# Fitting a helical minibinder to a DUF1795 protein

Let's begin on the surface our binder covers: the face of a beta sheet, bordered by a helix, with hydrophobic side chains in the middle and charged ones around the rim. It belongs to a DUF1795 domain-containing protein from Ramlibacter.

Here is the target: MLAAALYAMLQPAGAQESREFTSQGLPGSEGVVVRVSHPSHWRKVEVDDEMALAELRGTRGRLTGILQVGRGRLRHDMASACAPERARTMLQNLAAEDADARVTEVFARQHEGRAAYEVRYERRHPPAFMAVRSLIVCLKDSRLVISCGALGPSKPALAEMEPVCRQVLESVRVSKD

And here is the starting minibinder, 63 residues long: MTEKEKEFVEKAKKSMRELVKKYNEIAENGDDDDTFLKLFFVYFQMLLVIYLALPYIKAFLSD

Predicted complex (target, then binder):
């Protein structure tokens, strides 16, 4: 009892429980490697879509975390345009057609010196709530989309996943192979 | 199933049908440079609806 309690007190949140996903060697990665650190209890699930390189899910308590990594090729002329305001308008219009989904934020950022932006959105489907943060990394000929989603019984419960998803997205590393 | 569970399943079925329709419309009609982002957004929404329905998957499929 004492040893188990002391062990739990000494465990830093997430640091010893992290694993790294890598897209190296996966179909569809084609010369781009994405690395992402995530909680170790999130496990790969089969993906059935050419857009998705990987999907991981993990449940602990009443919270489920989801990581998804995707890549889309662009036409040559689109590779030079990283347009978060256009993305905001487009995604907000798309979400307005769906009573259950709402895009809450879209903003530009830099990620490892690359142009990028982040999209945040919610889905309400009582008795469940969802919040998602997607990092879009703008490459010359493609877009990488790394999404960290949280599912839970309420918006306050989802707040526990916010630092997890922030750390997951901050851990994203992109390299050319 | 309880009445609340039946309502949840029917809402999830409706949401999935609408998302699949939207996905197909974007894939069929999309030729702009943002088509990938639109498809990825809708695809992610479909995955989340499926995940929400998992506890009721038998009822969702068998009706």
């Amino acid at each position: 009892m004492l040893a188990a309690a002391l062990y739990a007190m000494l465990q830093p949140a997430g640091a010893q429980e992290s694993r790294e996903f890598t897209s190296q060697g996966l179909p569809g990665s084609e010369g781009v490697v994405v690395r992402v650190s995530h909680p170790s209890h999130w496990r790969k699930v089969e993906v059935d879509d050419e857009m998705a390189l990987a999907e991981l899910r993990g449940t602990r308590g009443r919270l489920t975390g989801i990581l998804q990594v995707g890549r889309g090729r662009l036409r040559h002329d689109m590779a030079s345009a990283c347009a978060p305001e256009r993305a905001r308008t487009m995604l907000q219009n798309l979400a307005a057609e769906d009573a259950d989904a709402r895009v809450t934020e879209v903003f530009a950022r830099q990620h490892e010196g690359r142009a990028a932006y982040e999209v945040r959105y919610e889905r309400r489907h009582p008795p469940a709530f969802m919040a998602v943060r997607s990092l879009i990394v703008c490459l010359k000929d493609s877009r990488l989309v790394i999404s960290c989603g949280a599912l839970g019984p309420s918006k306050p419960a989802l707040a526990e996943m916010e630092p997890v998803c922030r750390q997951v997205l901050e851990s994203v590393r992109v390299s050319k192979d | 199933m309880t009445e609340k569970e039946k309502e949840f399943v029917e809402k999830a079925k409706k949401s999935m049908r609408e998302l699949v329709k939207k996905y197909n419309e974007i894939a069929e009609n999309g030729d702009d440079d943002d088509t990938f982002l639109k498809l990825f957004f809708v695809y992610f929404q479909m995955l989340l609806v499926i995940y929400l329905a998992l506890p009721y998957i038998k009822a969702f499929l068998s009706d």

The binder lays its second helix across the sheet, while its first helix and the connecting loop reach the edges. All structures and outcomes here are computed rather than measured, so take every effect on binding as a prediction. Each candidate is made from the best design so far and compared with it, and its substitutions carry forward only if it wins.

## Asp34Leu and Phe40Leu

In the binder's loop, Asp34 forms a salt bridge with target Arg86 and touches Met90. On the second helix, Phe40 rests on target Met51, Gln68, Gly70 and Val145. Both become leucine.

The model says this greatly weakens the interface, and it cannot place the binder reliably. Losing either the charge or the ring could be responsible.

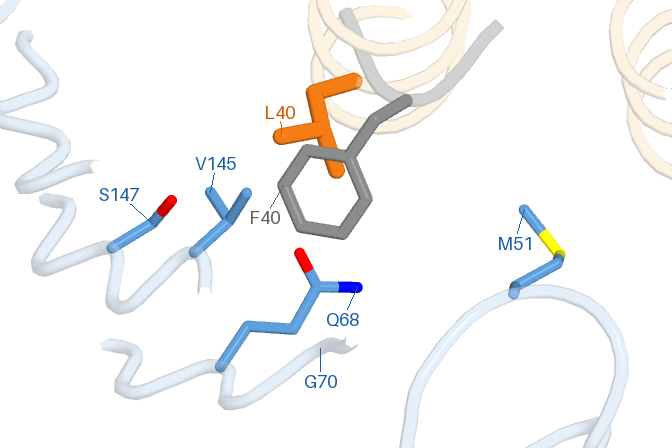
Phe40Leu, with the old side chain gray, the new one orange, and target residues including Met51, Gln68 and Val145 blue. The close-ups each come from a single predicted structure, whose polar contacts are dashed; the text goes by what most predictions agree on, which may be fewer bonds.

## Tyr43Arg and Gln45Phe

Binder Tyr43, which lies against target Met51 and Gln68, becomes arginine. Gln45, which touches target Tyr121 and hydrogen-bonds to Arg123, becomes phenylalanine.

Probably, going by the prediction, these leave the binder holding on far less tightly. No dependable arrangement emerges. Phenylalanine cannot keep that hydrogen bond, though the new charge at 43 may matter as much.

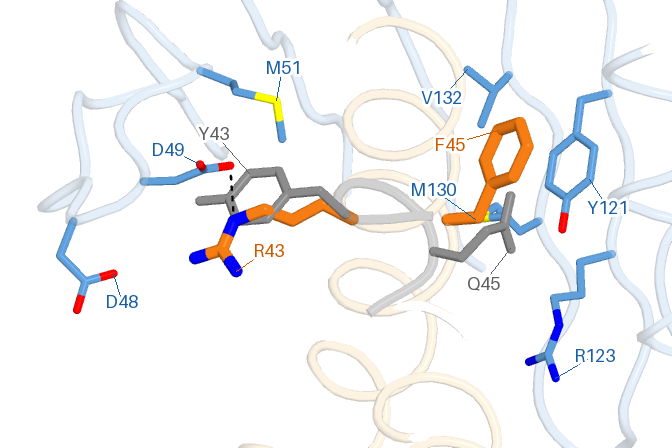
Tyr43Arg and Gln45Phe, with target Asp49, Met51, Tyr121 and Arg123.

## Tyr43Ile and Phe44Arg

Now the same Tyr43 becomes isoleucine, and arginine replaces Phe44, which nestles among target Ile66, Gln68, Tyr121, Val132 and Ser147.

Consider this pair, which tends toward much worse predicted binding, with no clear docking position. Burying a charge in a largely hydrophobic patch is a likely cost, although we cannot separate the substitutions.

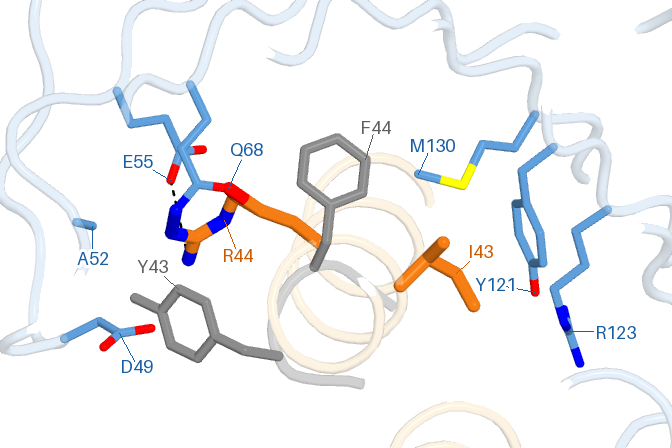
Tyr43Ile and Phe44Arg, with target Glu55, Gln68, Tyr121 and Met130.

## Glu18Lys and Leu48Tyr

On the binder's first helix, Glu18 has no lasting target contact and becomes lysine. Leu48, which sits on target Met130 and Leu151, becomes tyrosine.

The model says these strengthen the interface, so we carry both forward. Lys18 forms a salt bridge with target Asp98. Tyr48 keeps the leucine's partners, adds target Arg123, Ala128 and Phe129, and hydrogen-bonds to the backbone of His125 and Ala128. A ring tipped with a hydroxyl seems suited to a hydrophobic patch beside exposed backbone, but either substitution could supply the gain. Elsewhere, binder Asp33 now pairs with target Arg86, and binder Tyr43 hydrogen-bonds to target Arg57.

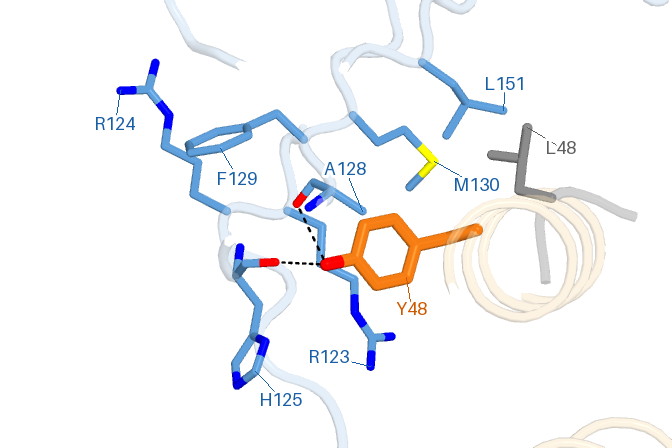
Leu48Tyr, with target Arg123, His125, Ala128, Met130 and Leu151.

## Leu37Tyr and Tyr43Thr

Tyrosine replaces binder Leu37, which is tucked against target Met90, Leu91 and Ile136. Threonine replaces Tyr43, which hydrogen-bonds to target Glu55 and Arg57.

The probable result is far looser binding in the model, with the binder's placement uncertain. Threonine is presumably too short to reach those partners, and tyrosine may crowd the leucine's niche.

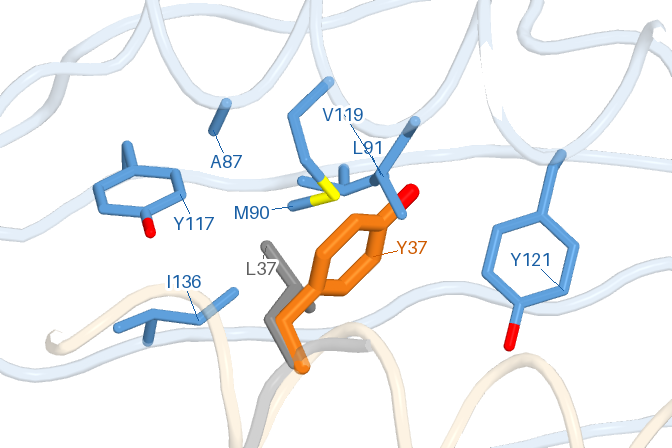
Leu37Tyr laid onto the earlier design's pose, with target Met90, Leu91 and Ile136.

## Gly30Ile and Leu37Tyr

Here Leu37Tyr, in that same niche, comes with isoleucine at Gly30, a binder loop residue without a regular target partner.

Take this combination, which is predicted to worsen binding sharply and yields no convincing complex. Suspicion of Tyr37 grows, though replacing a flexible glycine could also strain the loop.

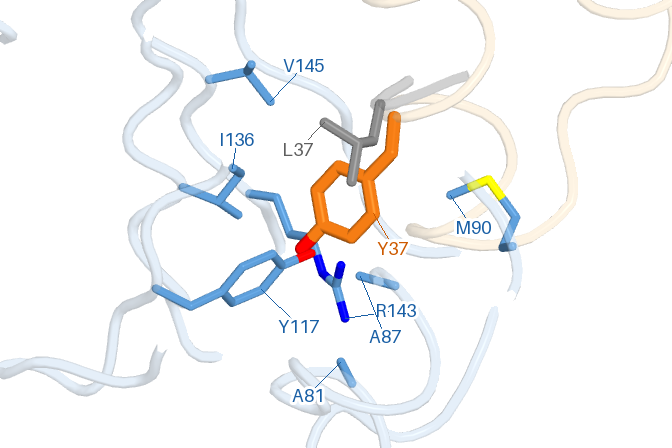
Leu37Tyr laid onto the earlier design's pose, with target Ala87, Met90, Tyr117 and Ile136.

## Lys18Arg and Asp34Ser

Binder Lys18, paired with target Asp98, becomes arginine. Asp34, now bridging to target Arg86 and Arg143, becomes serine.

The model says the interface is much weaker, and it settles on no binding mode. Since arginine preserves the charge at 18, the short serine is the likelier cause.

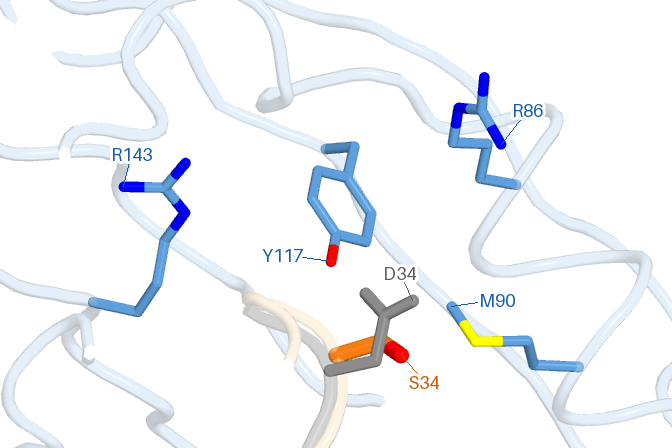
Asp34Ser, with target Arg86, Met90, Tyr117 and Arg143.

## Phe41Ile and Tyr48Trp

Binder Phe41 touches target Leu91, Leu94, Ala95, Ala101 and Tyr121, and becomes isoleucine. Tyr48, bonded to the target backbone at His125 and Ala128, becomes tryptophan.

Probably, the prediction tells us, the binder now holds far less tightly, and its position is unresolved. Tryptophan is bulkier and lacks the hydroxyl, while isoleucine covers less surface; this candidate alone cannot tell us which matters.

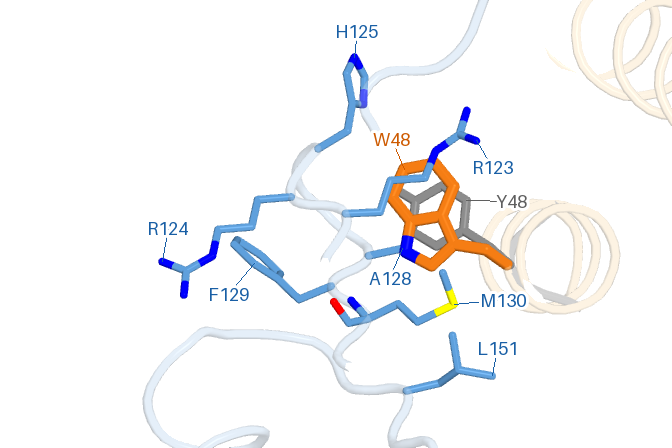
Tyr48Trp laid onto the earlier design's pose, with target His125, Ala128 and Met130.

## Phe44Tyr and Gln45Arg

Binder Phe44, surrounded by target residues including Ile66, Met130 and Val132, gains a hydroxyl. Gln45, hydrogen-bonded to target Arg123, becomes arginine.

Consider these substitutions, which tend to make computed binding much worse and leave no trustworthy structure. The hydroxyl may be costly to bury, and the new arginine may repel Arg123.

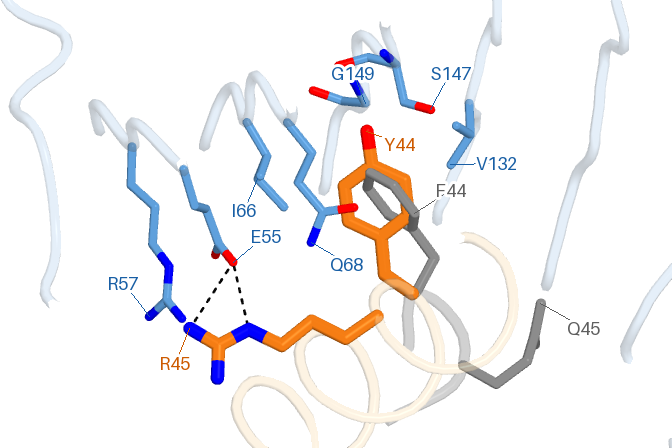
Phe44Tyr and Gln45Arg, with target Ile66, Gln68, Val132 and Ser147.

## Lys38Met and Tyr51Trp

Methionine replaces binder Lys38, which lies along target Met90 and Leu94. Tryptophan replaces Tyr51, which touches target Ala128, Leu151 and Gly152 and hydrogen-bonds to the backbone of Arg62.

The model says this weakens the interface. Met38 keeps the same neighbors, while Trp51 adds target Pro153 but loses the hydrogen bond. Binder Lys18 also loses its salt bridge. The extra packing apparently fails to repay the lost polar contacts.

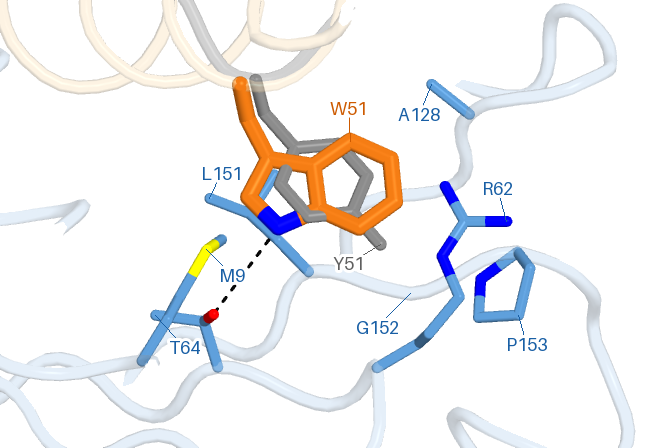
Tyr51Trp, with target Arg62, Ala128, Leu151 and Pro153.

## Asp34Ala and Gln45Trp

Binder Asp34, the partner of target Arg86 and Arg143, becomes alanine. Gln45, the partner of target Arg123, becomes tryptophan.

The likely effect, as modeled, is a far looser hold, with no reliable fit to inspect. Neither new side chain can accept the hydrogen bonds those arginines offer, which may explain it.

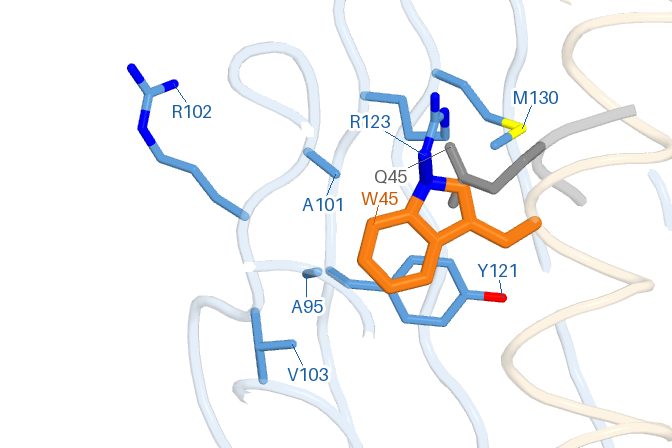
Gln45Trp, with target Val103, Tyr121, Arg123 and Met130.

## Phe40Met and Phe41Ala

Binder Phe40, over target Gln68, Gly70 and Val145, becomes methionine. Phe41, against the target helix at Leu91 and Leu94, becomes alanine.

Take this pair, which is expected to worsen binding severely and leaves the docking in doubt. Removing both rings plausibly leaves the hydrophobic center underfilled.

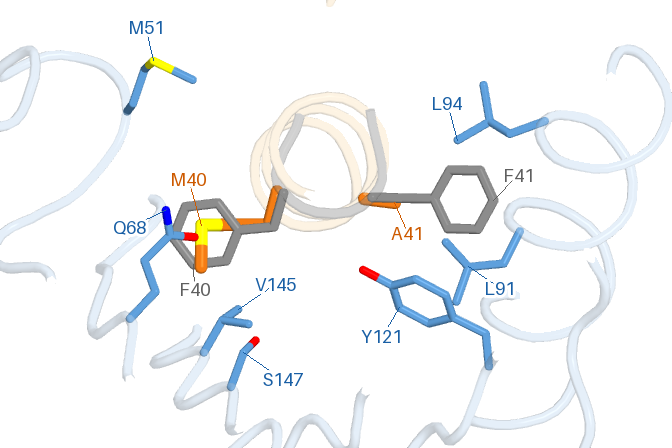
Phe40Met and Phe41Ala, with target Gln68, Leu91, Leu94 and Val145.

## Gln45Glu and Tyr51Lys

Binder Gln45, beside target Arg123, becomes glutamate. Tyr51, which spans target Leu151 and the Arg62 backbone, becomes lysine.

The model says the interface weakens greatly, and the binder shifts. Glu45 forms a salt bridge with Arg123 but sits near the like charge of target Asp98, while Lys51 pairs with target Asp48. That repulsion, or the loss of the tyrosine's contacts, may outweigh the new bridges.

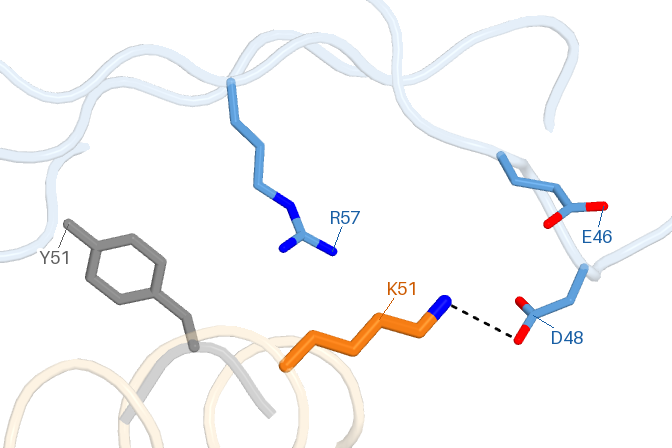
Tyr51Lys, with the old binder laid onto the new pose, beside target Glu46, Asp48 and Arg57.

## Phe36Leu and Gln45Asp

Binder Phe36, touching target Met51 and Gly72, becomes leucine. Gln45, still hydrogen-bonded to target Arg123, becomes aspartate.

Probably, by this prediction, the binder holds more tightly, and we keep both substitutions. Leu36 retains its neighbors and adds target Gly70, Arg71 and Val145, as though the smaller side chain settles closer to the sheet. Asp45 forms a salt bridge with Arg123. Being shorter than glutamate, it may avoid Asp98, but the two acids come with different companion substitutions.

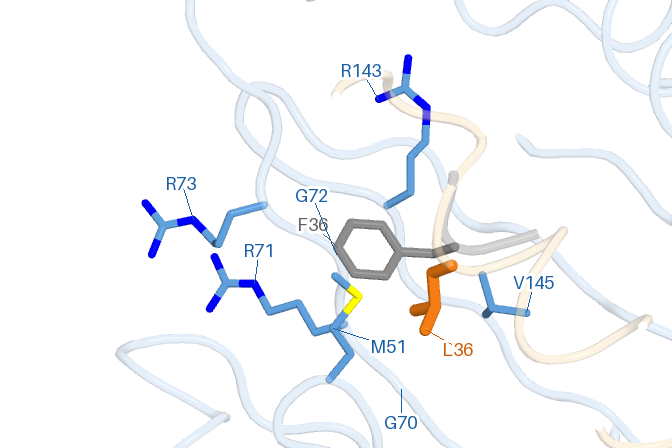
Phe36Leu, with target Met51, Gly70, Arg71, Gly72 and Val145.

## Asp34Asn and Phe41Ile

Binder Asp34, currently paired with target Arg86 and touching Met90, becomes asparagine. Phe41, against target Leu91, Leu94, Ala95 and Tyr121, becomes isoleucine.

Consider this candidate, which tends to improve predicted binding and becomes the best design so far. Asn34 touches target Ala87 and hydrogen-bonds to Tyr117, so a suitably placed polar group may matter more here than charge. Ile41 keeps Leu91, Leu94 and Tyr121, and binder Asp45 gains a hydrogen bond to Tyr121. Since isoleucine is acceptable here, its earlier failure points toward Tyr48Trp, although the surrounding design has changed.

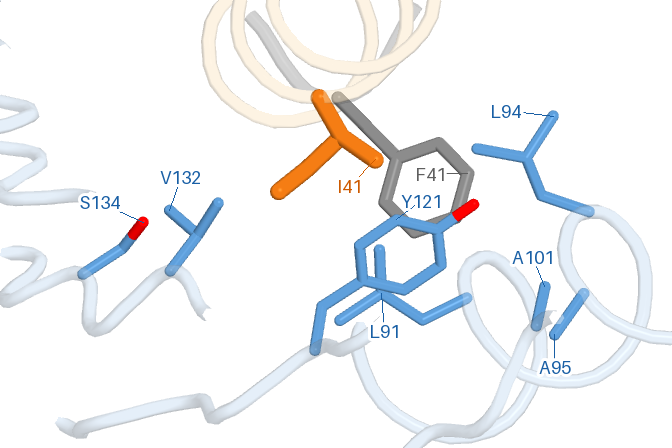
Phe41Ile, with target Leu91, Leu94, Ala95 and Tyr121.

## Phe44Val and Leu52Phe

Valine replaces binder Phe44, which covers target Ile66, Met130, Val132, Ser147 and Gly149. Phenylalanine replaces Leu52, which meets target His125 and Ala128.

The model says these weaken the interface by a wide margin. Val44 touches target Met130, Val132 and Leu151 but no longer reaches Ile66, Ser147 or Gly149. Phe52 lies on target Ala128, Gly152 and Pro153. A ring added at the rim seems a poor trade for one removed from the center.

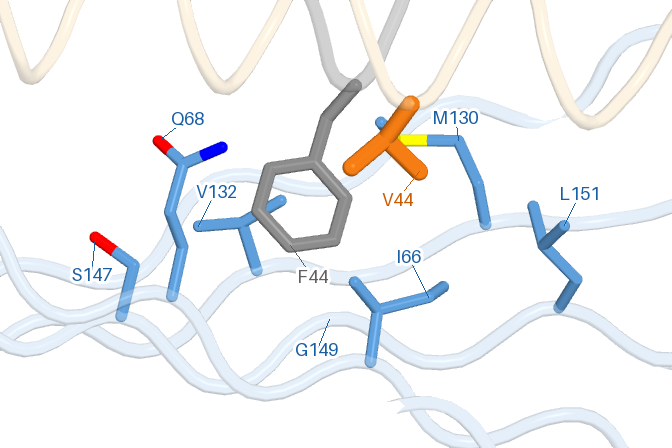
Phe44Val, with target Ile66, Met130, Val132 and Ser147.

## Asp31Asn and Tyr51Phe

In the binder's loop, Asp31 forms a salt bridge with target Arg75 and touches Met78; it becomes asparagine. Tyr51, bonded to the target's Arg62 backbone, becomes phenylalanine.

Probably these leave the binder far less tightly bound, according to the model, and it moves on the target. Asn31 has no persistent partner. Phe51 ends up against target Leu91, Val119 and Ser134, with a backbone hydrogen bond to Arg143. The charge, the hydroxyl or both may help hold the binder in register.

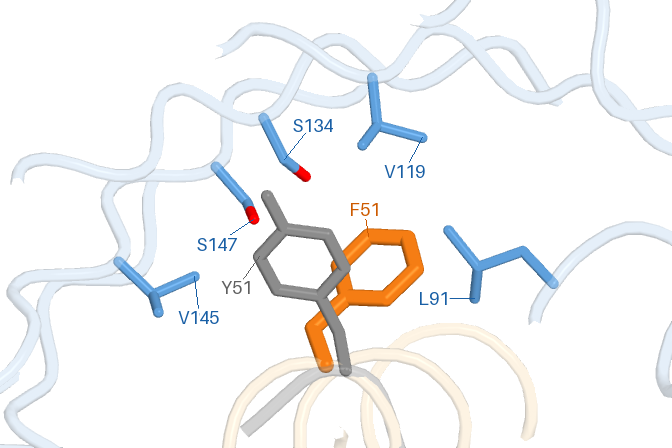
Tyr51Phe, with the old binder laid onto the new pose, beside target Leu91, Val119 and Ser134.

## Asp33Glu and Asp45Phe

Binder Asp33, which hydrogen-bonds to target Ser80 and bridges to Arg86 and Arg143, becomes glutamate. Asp45, which engages target Tyr121 and Arg123, becomes phenylalanine.

Consider this pair, which tends to worsen computed binding drastically, leaving no well-defined complex. Phenylalanine at 45 again removes a polar partner for Arg123, a plausible cause, though the longer acid at 33 may also fit poorly.

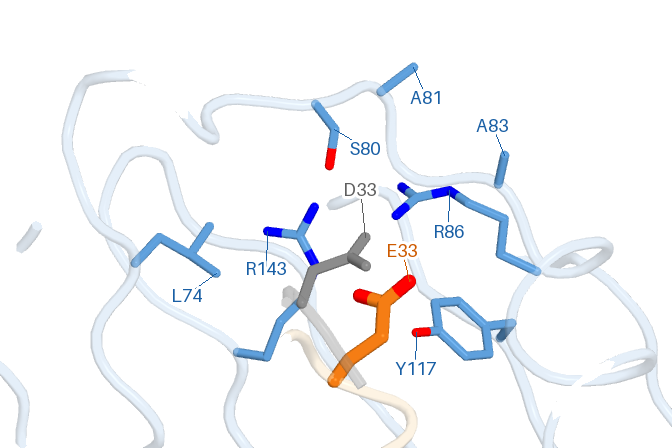
Asp33Glu laid onto the earlier design's pose, with target Ser80, Arg86 and Arg143.

## What this target wants from a binder

The best design overall carries Glu18Lys, Asp34Asn, Phe36Leu, Phe41Ile, Gln45Asp and Leu48Tyr. It is predicted to bind far better than the starting design, and its interface is modeled with confidence.

Its sequence is: MTEKEKEFVEKAKKSMRKLVKKYNEIAENGDDDNTLLKLFIVYFDMLYVIYLALPYIKAFLSD

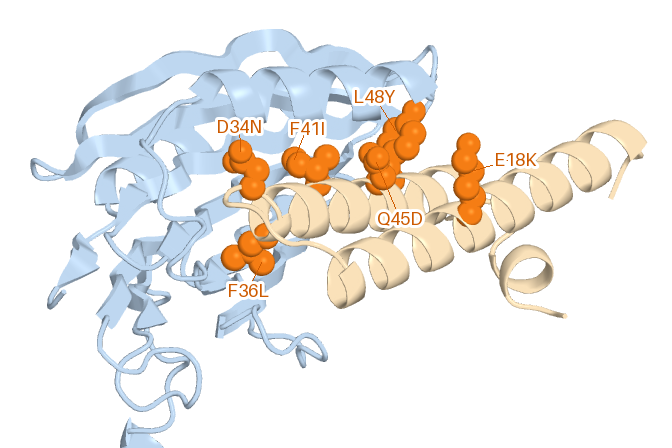
The whole final complex, with the target pale blue, the binder pale orange, and side chains that differ from the start as orange spheres.

Our substitutions all come in pairs, so lessons about single positions remain inferences. At the center, the predictions favor a hydrophobic face on the binder's second helix: rings at Phe40 and Phe44 over the sheet, with aliphatic Leu36, Leu37 and Ile41 alongside.

Around that face, they favor tyrosines that both pack and hydrogen-bond. Binder Tyr43 reaches target Glu55 and Arg57, Tyr48 reaches target Asp100 and the His125 backbone, and Tyr51 reaches the target's Arg62 backbone. They also favor short acids facing the target's arginines, with binder Asp31 at Arg75, Asp33 at Arg86 and Arg143, and Asp45 at Arg123. A neutral, polar asparagine serves at binder position 34. Lys18 remains, but has no steady contact in the final interface.

The predictions argue against shrinking the binder's central rings, putting polar groups at 44, enlarging 37, placing an aromatic or positive side chain at 45, or replacing the hydrogen-bonding tyrosines, even with other aromatics.